# Shaping an Antibody to a Helix-Turn-Helix Surface

The binder, an antibody Fv, covers a patch of helices and connecting loops on a helix-turn-helix protein from Jatrophihabitans. Leucines and a tyrosine lie on one side, with arginines and an aspartate nearby.

Target: MQMRVRDLAALTAYVRLLGVSQRRLAGDAGVGHATVNHLLSGRRRHCSAETAAAIERALGCPSGLFFEPVDPVEARVLATRRVTR

Starting design: VH: QVQLQQPGAELVKPGASVKLSCKASGYTFTDYDIHWVKQRPGRGLEWIGRIITRVGFAAYNEKFKSKATLQVDKPSSTAYMQLSSLTSEDSAVYYCARQPNDDDNGMDYWGQGTTLTVSS VL: QAVVTQESALTTSPGETVTLTCRSSTGAVSDGRNFNWVQEKPDHLFTGLIGGTSNRIPGVPARFSGSLIGDKAALTITGGQTEDEAIYFCALWVGGLLVFGGGTKLTVL

The predicted pose of the binder on its target:
């Protein structure tokens, strides 16, 4: 299942409130630093459900606070783009 | 001097609840998050969870989600872990440890632990 | 759930170099920065050694170093001291959750 950042401004504001570095967040989540950097900069809007859950647990926030499921139509479009690239 | 001060021992009866404390001193409490770790002889270390001190949100090991509740009191620079419905399996040493917000250094300083004995 | 595996015991001598390893059942992660090392000395004295797989925590002696070797995290003690006799735990972040290894008892004879 693909997930989308609900509100980038809210996410970045929360990370700033916590004072956590991207390196700590990536390490705690067990994901690549580039993934965290791209999601927090808005360069990337989508990630797997596993990545979204890992980031939210590393942020200590309730599940679903910053990431939401993409609808089935959008998920198929994203999968098609990945295959043709 | 950085300290995480924990009571040395707690004795409680089965079925009760207990609230273990971890008082921080020598640093800015909200610049570090607090982990809780269980140690039993022959069982190694088990991570219970971590509380984000600035906001009071916690993440838990699934094994402990129904057993432990993590809290902080910022004015007193104190973290708490409440353990509910105690059984003999909860007899252990419980540690608190801090993790810096701005680095991936892990848990740098640890409390000396509270020995919890659950006895009928 | 991830399982983190360490040697149960190792023996070394003063002045020698010893390497402790830590392997995850989930394998290596993309940038490998999610391993941590903690020392327990005989009186239940815990201190952090290494975070982010290779970052020595301030105040930790320079003889301690962390690295990745293949799919394992490694803690190397270069020129070990008698005071390094301790139990060493590896801890791994998996999906925002922390998992400890079983610990390695290091004996320095």
């Amino acid at each position: 299942m693909q997930m989308r950042v609900r509100d980038l401004a809210a996410l970045t504001a929360y990370v700033r409130l916590l004072g956590v570095s991207q390196r700590r967040l990536a390490g705690d989540a067990g994901v690549g630093h580039a993934t965290v950097n791209h999601l927090l900069s808005g360069r990337r809007r989508h990630c797997s459900a596993e990545t979204a859950a890992a980031i939210e647990r590393a942020l200590g926030c309730p599940s679903g606070l910053f990431f939401e499921p993409v609808d089935p139509v959008e998920a198929r479009v994203l999968a098609t783009r990945r295959v043709t690239r | 001097q950085v300290q995480l001060q924990q009571p040395g021992a707690e004795l409680v009866k089965p079925g009760a609840s207990v609230k273990l404390s971890c008082k921080a001193s020598g640093y800015t409490f909200t610049d570090y998050d607090i982990h809780w770790v269980k140690q039993r002889p022959g069982r190694g270390l088990e991570w219970i969870g971590r509380i984000i001190t600035r906001v009071g949100f916690a993440a838990y090991n699934e094994k402990f989600k129904s057993k432990a509740t993590l809290q902080v009191d910022k004015p007193s620079s104190t973290a708490y872990m409440q353990l509910s419905s105690l059984t003999s399996e909860d007899s252990a040493v419980y540690y608190c440890a801090r993790q810096p917000n701005d680095d991936d250094n892990g848990m740098d300083y640890w409390g000396q632990g509270t020995t919890l004995t659950v006895s009928s | 759930q991830a399982v983190v595996t360490q040697e149960s015991a190792l023996t070394t001598s003063p002045g020698e170099t010893v390497t402790l390893t830590c392997r995850s059942s989930t394998g290596a992660v993309s940038d490998g920065r999610n391993f941590n090392w903690v020392q327990e000395k005989p009186d239940h004295l815990f201190t952090g050694l290494i975070g982010g797989t290779s970052n020595r925590i301030p105040g930790v002696p320079a003889r301690f170093s962390g690295s990745l070797i293949g799919d394992k995290a490694a803690l190397t003690i270069t020129g070990g001291q008698t005071e390094d006799e301790a139990i060493y735990f590896c801890a791994l972040w998996v999906g925002g959750l922390l998992v400890f290894g079983g610990g390695t008892k290091l004996t320095v004879l």

HC and LC mark the binder's heavy (VH) and light (VL) chains, each numbered sequentially. Every structure and binding outcome here comes from computation, not experiment. Each variant is made from and compared with the parent, the best design so far.

## 1. HC D104T and LC W93Y

Problem: What follows from HC D104T in CDR-H3 together with LC W93Y in CDR-L3?

Solution: Predicted affinity falls sharply. In the parent, HC Asp104 forms a salt bridge with target Arg23, while LC Trp93 rests on target Gly27 and Asp28 and hydrogen-bonds to the latter. Threonine lacks the charge and tyrosine has a smaller ring. The variant cannot be placed reliably, and either replacement could be responsible.

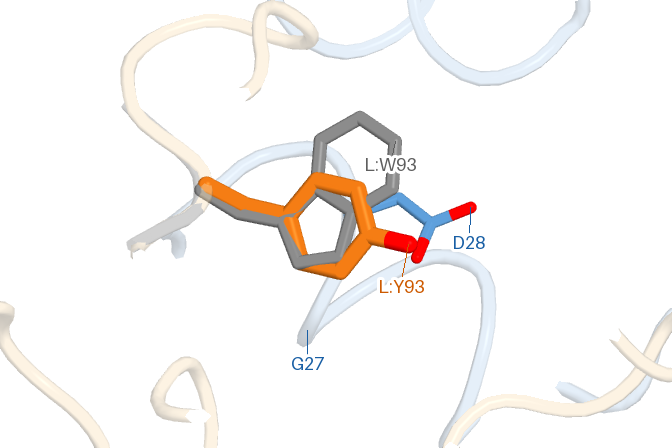
LC W93Y on the parent's pose near target Gly27 and Asp28, with the old side chain gray, the new orange and the target blue. Throughout, dashed lines are the polar contacts of just the one model drawn; some don't hold up in repeat predictions, and the text doesn't count them.

## 2. HC Q99V and N101L

Problem: How do HC Q99V and N101L, both in CDR-H3, affect the design?

Solution: The pair is expected to reduce affinity greatly. HC Gln99 hydrogen-bonds to target Asp28, and HC Asn101 to target Arg24 and the Leu18 backbone. Hydrocarbon side chains cannot make these bonds, which may explain why no dependable pose emerges.

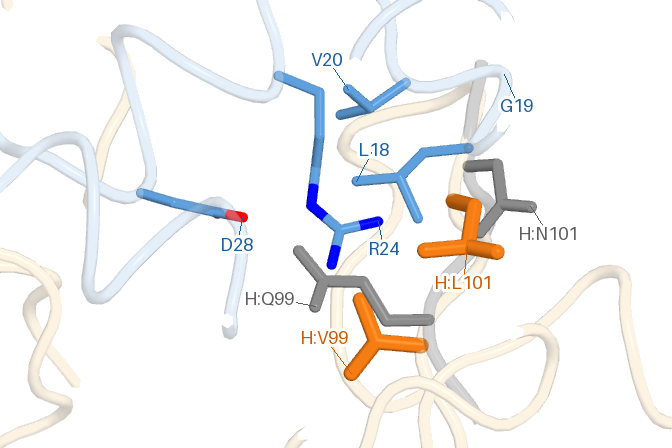
HC Q99V and N101L near target Leu18, Arg24 and Asp28.

## 3. LC G96S

Problem: What does LC G96S do in CDR-L3?

Solution: It is predicted to diminish binding severely. LC Gly96 makes a backbone-to-backbone hydrogen bond with target Asp28. The variant's placement is uncertain, but even a small side chain may crowd this close approach or disfavor the loop's shape.

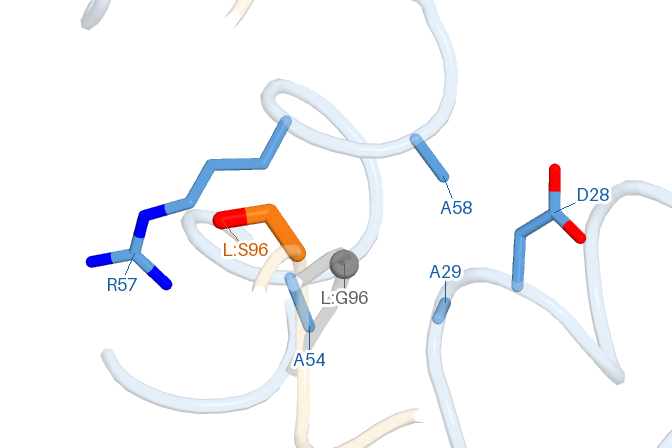
LC G96S on the parent's pose near target Asp28, Ala29 and Arg57.

## 4. HC N101F

Problem: How does CDR-H3 respond to HC N101F?

Solution: The modelled interface deteriorates badly, leaving no trustworthy pose. HC Asn101 sits against target Val20 and bonds to the Leu18 backbone. Phenylalanine adds bulk without polar groups, so this pocket probably needs more than hydrophobic contact.

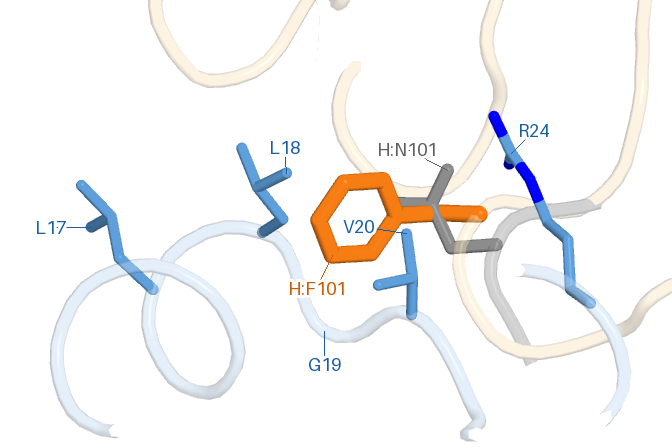
HC N101F on the parent's pose near target Leu18, Val20 and Arg24.

## 5. HC R54M

Problem: What happens with HC R54M in CDR-H2?

Solution: Predicted affinity decreases steeply. HC Arg54 lies against target Leu18 and hydrogen-bonds to the Leu17 backbone. Methionine keeps a long side chain but has no hydrogen-bond donor, a plausible reason the complex no longer models convincingly.

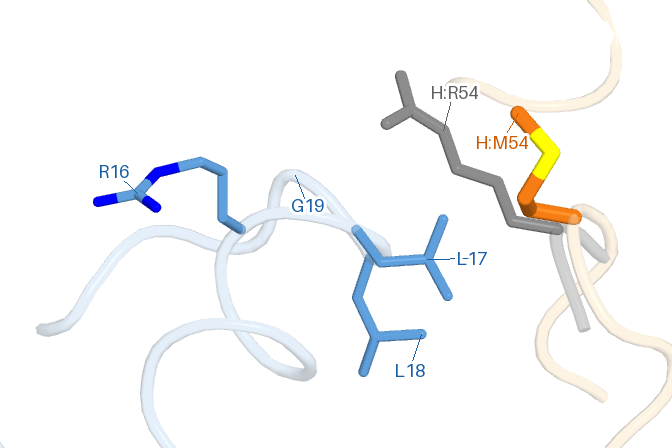
HC R54M on the parent's pose near target Leu17 and Leu18.

## 6. HC Q99H and LC W93F

Problem: What comes of combining HC Q99H with LC W93F?

Solution: Predicted affinity falls a long way. Both original side chains hydrogen-bond to target Asp28. Phenylalanine cannot, and histidine may not reach it as glutamine does. With no reliable pose, their effects cannot be separated.

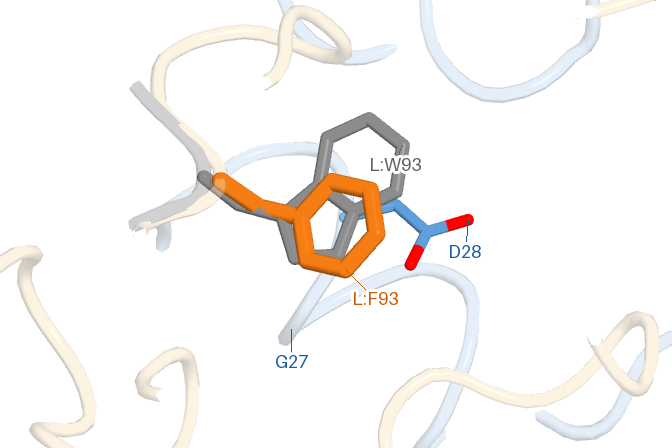
LC W93F on the parent's pose near target Gly27 and Asp28.

## 7. HC R54S

Problem: How does the design fare with HC R54S?

Solution: This replacement is expected to reduce affinity drastically, and the binding arrangement is unresolved. Serine can donate a hydrogen bond, but is probably too short to reach the target's Leu17 backbone or cover Leu18 as arginine does.

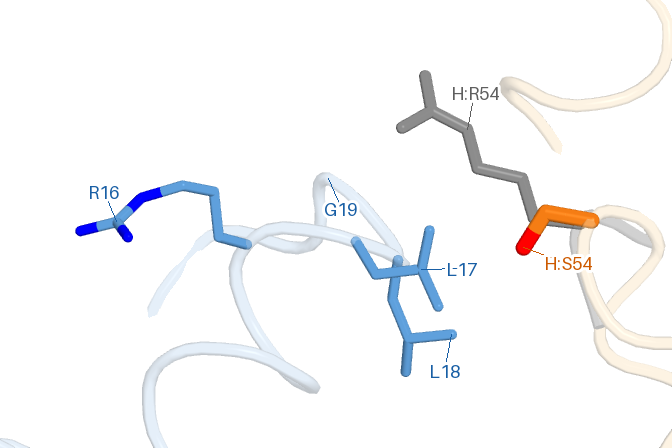
HC R54S on the parent's pose near target Leu17 and Leu18.

## 8. HC R54S and LC G95K

Problem: What if HC R54S is joined by LC G95K in CDR-L3?

Solution: Again the modelled interface deteriorates greatly, without a credible pose. The LC Gly95 backbone bonds to target Arg57 and the Ala29 backbone. Lysine could crowd them or repel the arginine, but HC R54S already causes a large loss alone.

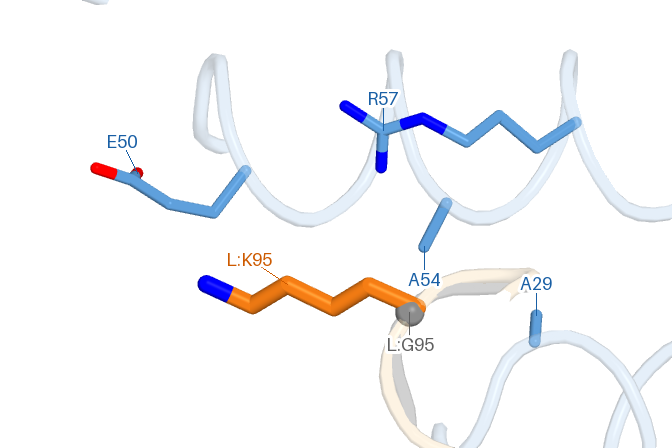
LC G95K on the parent's pose near target Ala29, Glu50 and Arg57.

## 9. LC G95E

Problem: What is the effect of LC G95E?

Solution: Predicted affinity decreases greatly. Glutamate could in principle pair with target Arg57, yet no convincing complex forms in the model. Room for glycine's backbone bonds likely matters more here than complementary charge.

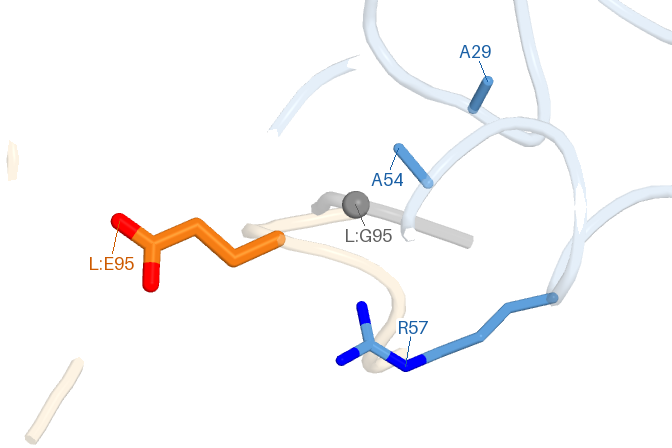
LC G95E on the parent's pose near target Ala29, Ala54 and Arg57.

## 10. HC Q99R

Problem: What does HC Q99R bring to CDR-H3?

Solution: Predicted affinity rises, and this variant becomes the parent. Glutamine's hydrogen bond to target Asp28 becomes a salt bridge, while arginine still lies against target Arg24. That pairing apparently outweighs the nearby like charge and losses elsewhere: HC Arg50 gives up its own bridge to Asp28, and HC Asn101 loses bonds to the target's Leu18 and Ser21 backbones, though its backbone now bonds to Arg24.

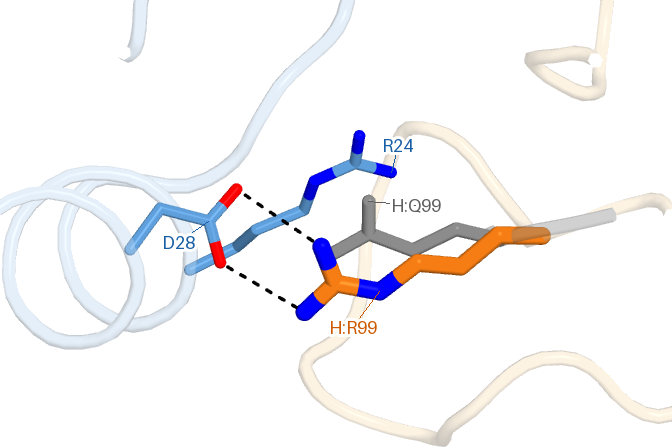
HC Q99R beside target Arg24 and Asp28.

## 11. HC D103S

Problem: How does HC D103S in CDR-H3 compare with the parent?

Solution: Predicted affinity is essentially unchanged, so the parent stays. Aspartate only grazes target Arg24, and serine only brushes Ser21 and Arg24, suggesting this charge contributes little. LC Gly95 loses its bond to target Ala29 without evident cost.

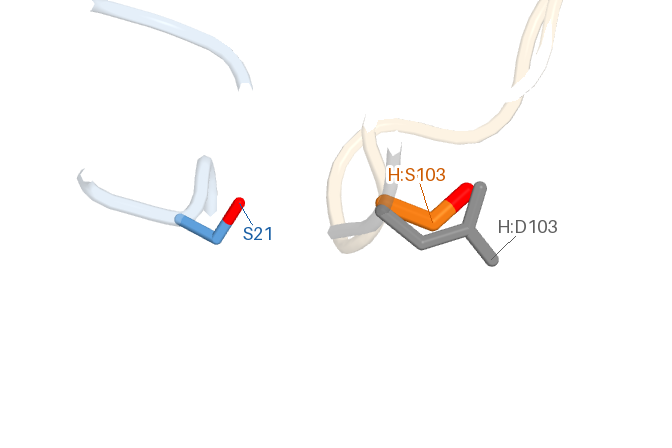
HC D103S near target Ser21.

## 12. HC R54W and N101H

Problem: What results from HC R54W together with HC N101H?

Solution: The pair is predicted to boost binding, and both are carried forward. HC Trp54 covers target Leu17 and Leu18, and its hydrogen bond goes to the backbone of Leu18 instead of Leu17. HC His101 keeps the bond to target Arg24 and adds bonds to the Leu18 and Gly19 backbones. Meanwhile, HC Phe57 takes over leucine contacts from HC Val55.

Both new rings carry a hydrogen-bond donor, which may distinguish them from methionine at 54 and phenylalanine at 101. Neither can be credited separately.

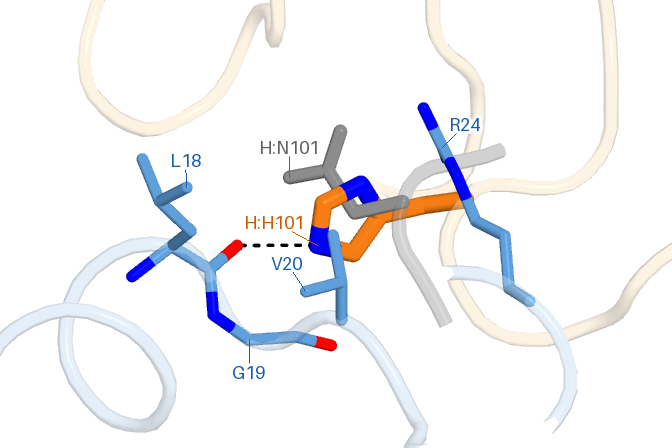
HC N101H near target Leu18, Gly19, Val20 and Arg24.

## 13. HC R50T and D103N

Problem: What follows from HC R50T in CDR-H2 with HC D103N?

Solution: Predicted affinity falls steeply, and the pose becomes uncertain. Threonine removes a positive charge near target Arg24, but probably cannot reach the Ala58 backbone as HC Arg50 does. Since position 103 tolerated serine, R50T is the likelier cause, though neither replacement is tested alone.

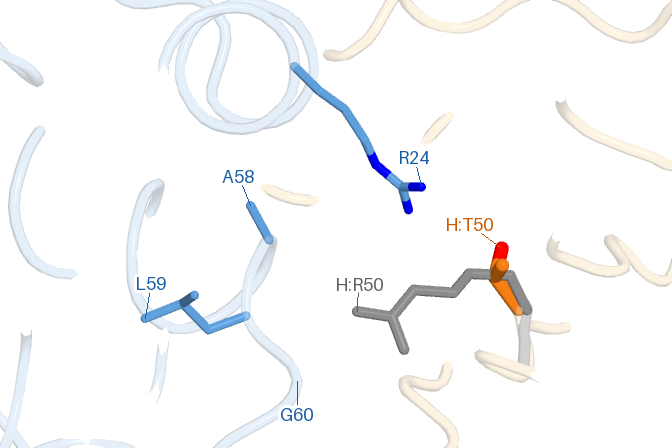
HC R50T on the parent's pose near target Arg24 and Ala58.

## 14. HC P100G

Problem: How does HC P100G affect CDR-H3?

Solution: It is expected to reduce affinity considerably. Proline hardly contacts target Arg24, whereas glycine's backbone hydrogen-bonds to it. Elsewhere, HC Trp54 loses its bond to target Leu18, and HC Phe57 shifts from the leucines toward target Cys61. Proline may help by stiffening the loop and holding the binder in position.

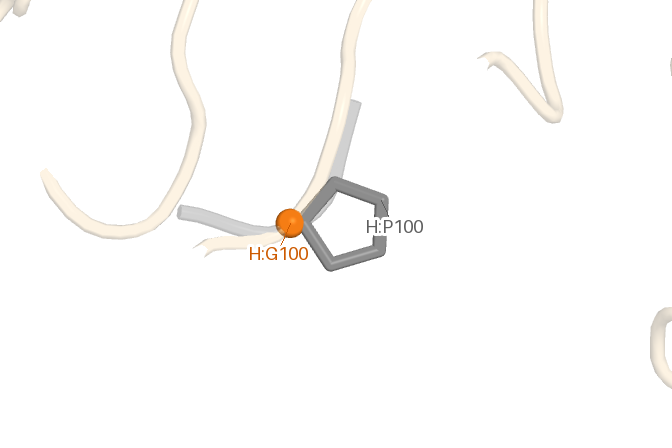
HC P100G, with the parent laid onto the variant's pose.

## 15. HC F57R and D103S

Problem: What does HC F57R in CDR-H2 do alongside HC D103S?

Solution: Predicted affinity increases, and both replacements are kept. HC Phe57 lay against target Tyr14, Leu17 and Leu18. Arginine retains the Leu18 contact and hydrogen-bonds to Tyr14, while HC Ser103 remains peripheral. D103S made little difference on an earlier parent, so arginine is the probable contributor.

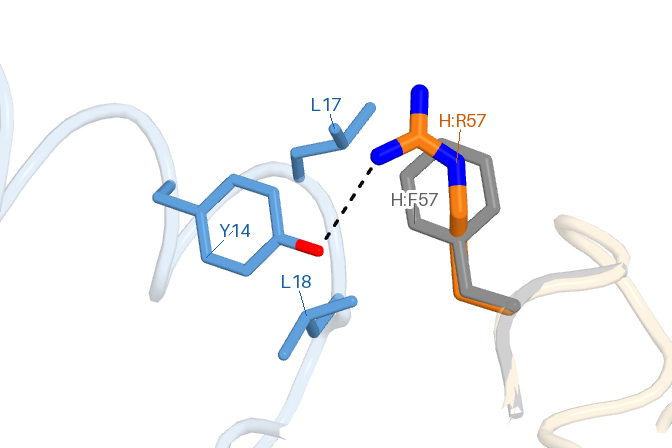
HC F57R beside target Tyr14, Leu17 and Leu18.

## What this target wants

The best design carries HC R54W, F57R, Q99R, N101H and D103S, and its confidently modelled interface is far better than the starting one.

Final design: VH: QVQLQQPGAELVKPGASVKLSCKASGYTFTDYDIHWVKQRPGRGLEWIGRIITWVGRAAYNEKFKSKATLQVDKPSSTAYMQLSSLTSEDSAVYYCARRPHDSDNGMDYWGQGTTLTVSS VL: QAVVTQESALTTSPGETVTLTCRSSTGAVSDGRNFNWVQEKPDHLFTGLIGGTSNRIPGVPARFSGSLIGDKAALTITGGQTEDEAIYFCALWVGGLLVFGGGTKLTVL

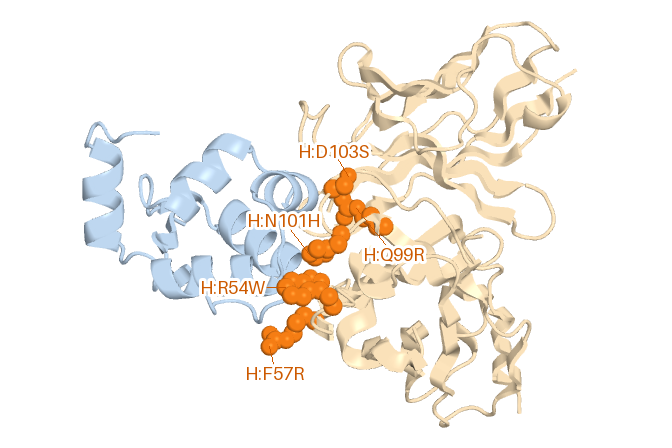
The final complex, with the target pale blue, the binder pale orange and changed side chains as orange spheres.

Around target Tyr14 and Leu17 to Gly19, the predictions favor side chains that both pack and donate hydrogen bonds: HC Trp54, Arg57 and His101. At the charged patch, they favor HC Arg99 opposite target Asp28, with HC Asp33 pairing with target Arg24.

They also favor keeping LC Gly95 and Gly96 for close backbone contact, and HC Pro100, probably for loop shape. HC Arg50, HC Asp104 and LC Trp93 seem worth retaining, though each is changed only in a pair. HC 103 accepts aspartate or serine.

Avoid nonpolar replacements at HC 54 and 101, a short side chain at HC 54, added bulk at the two LC glycines, and glycine at HC 100.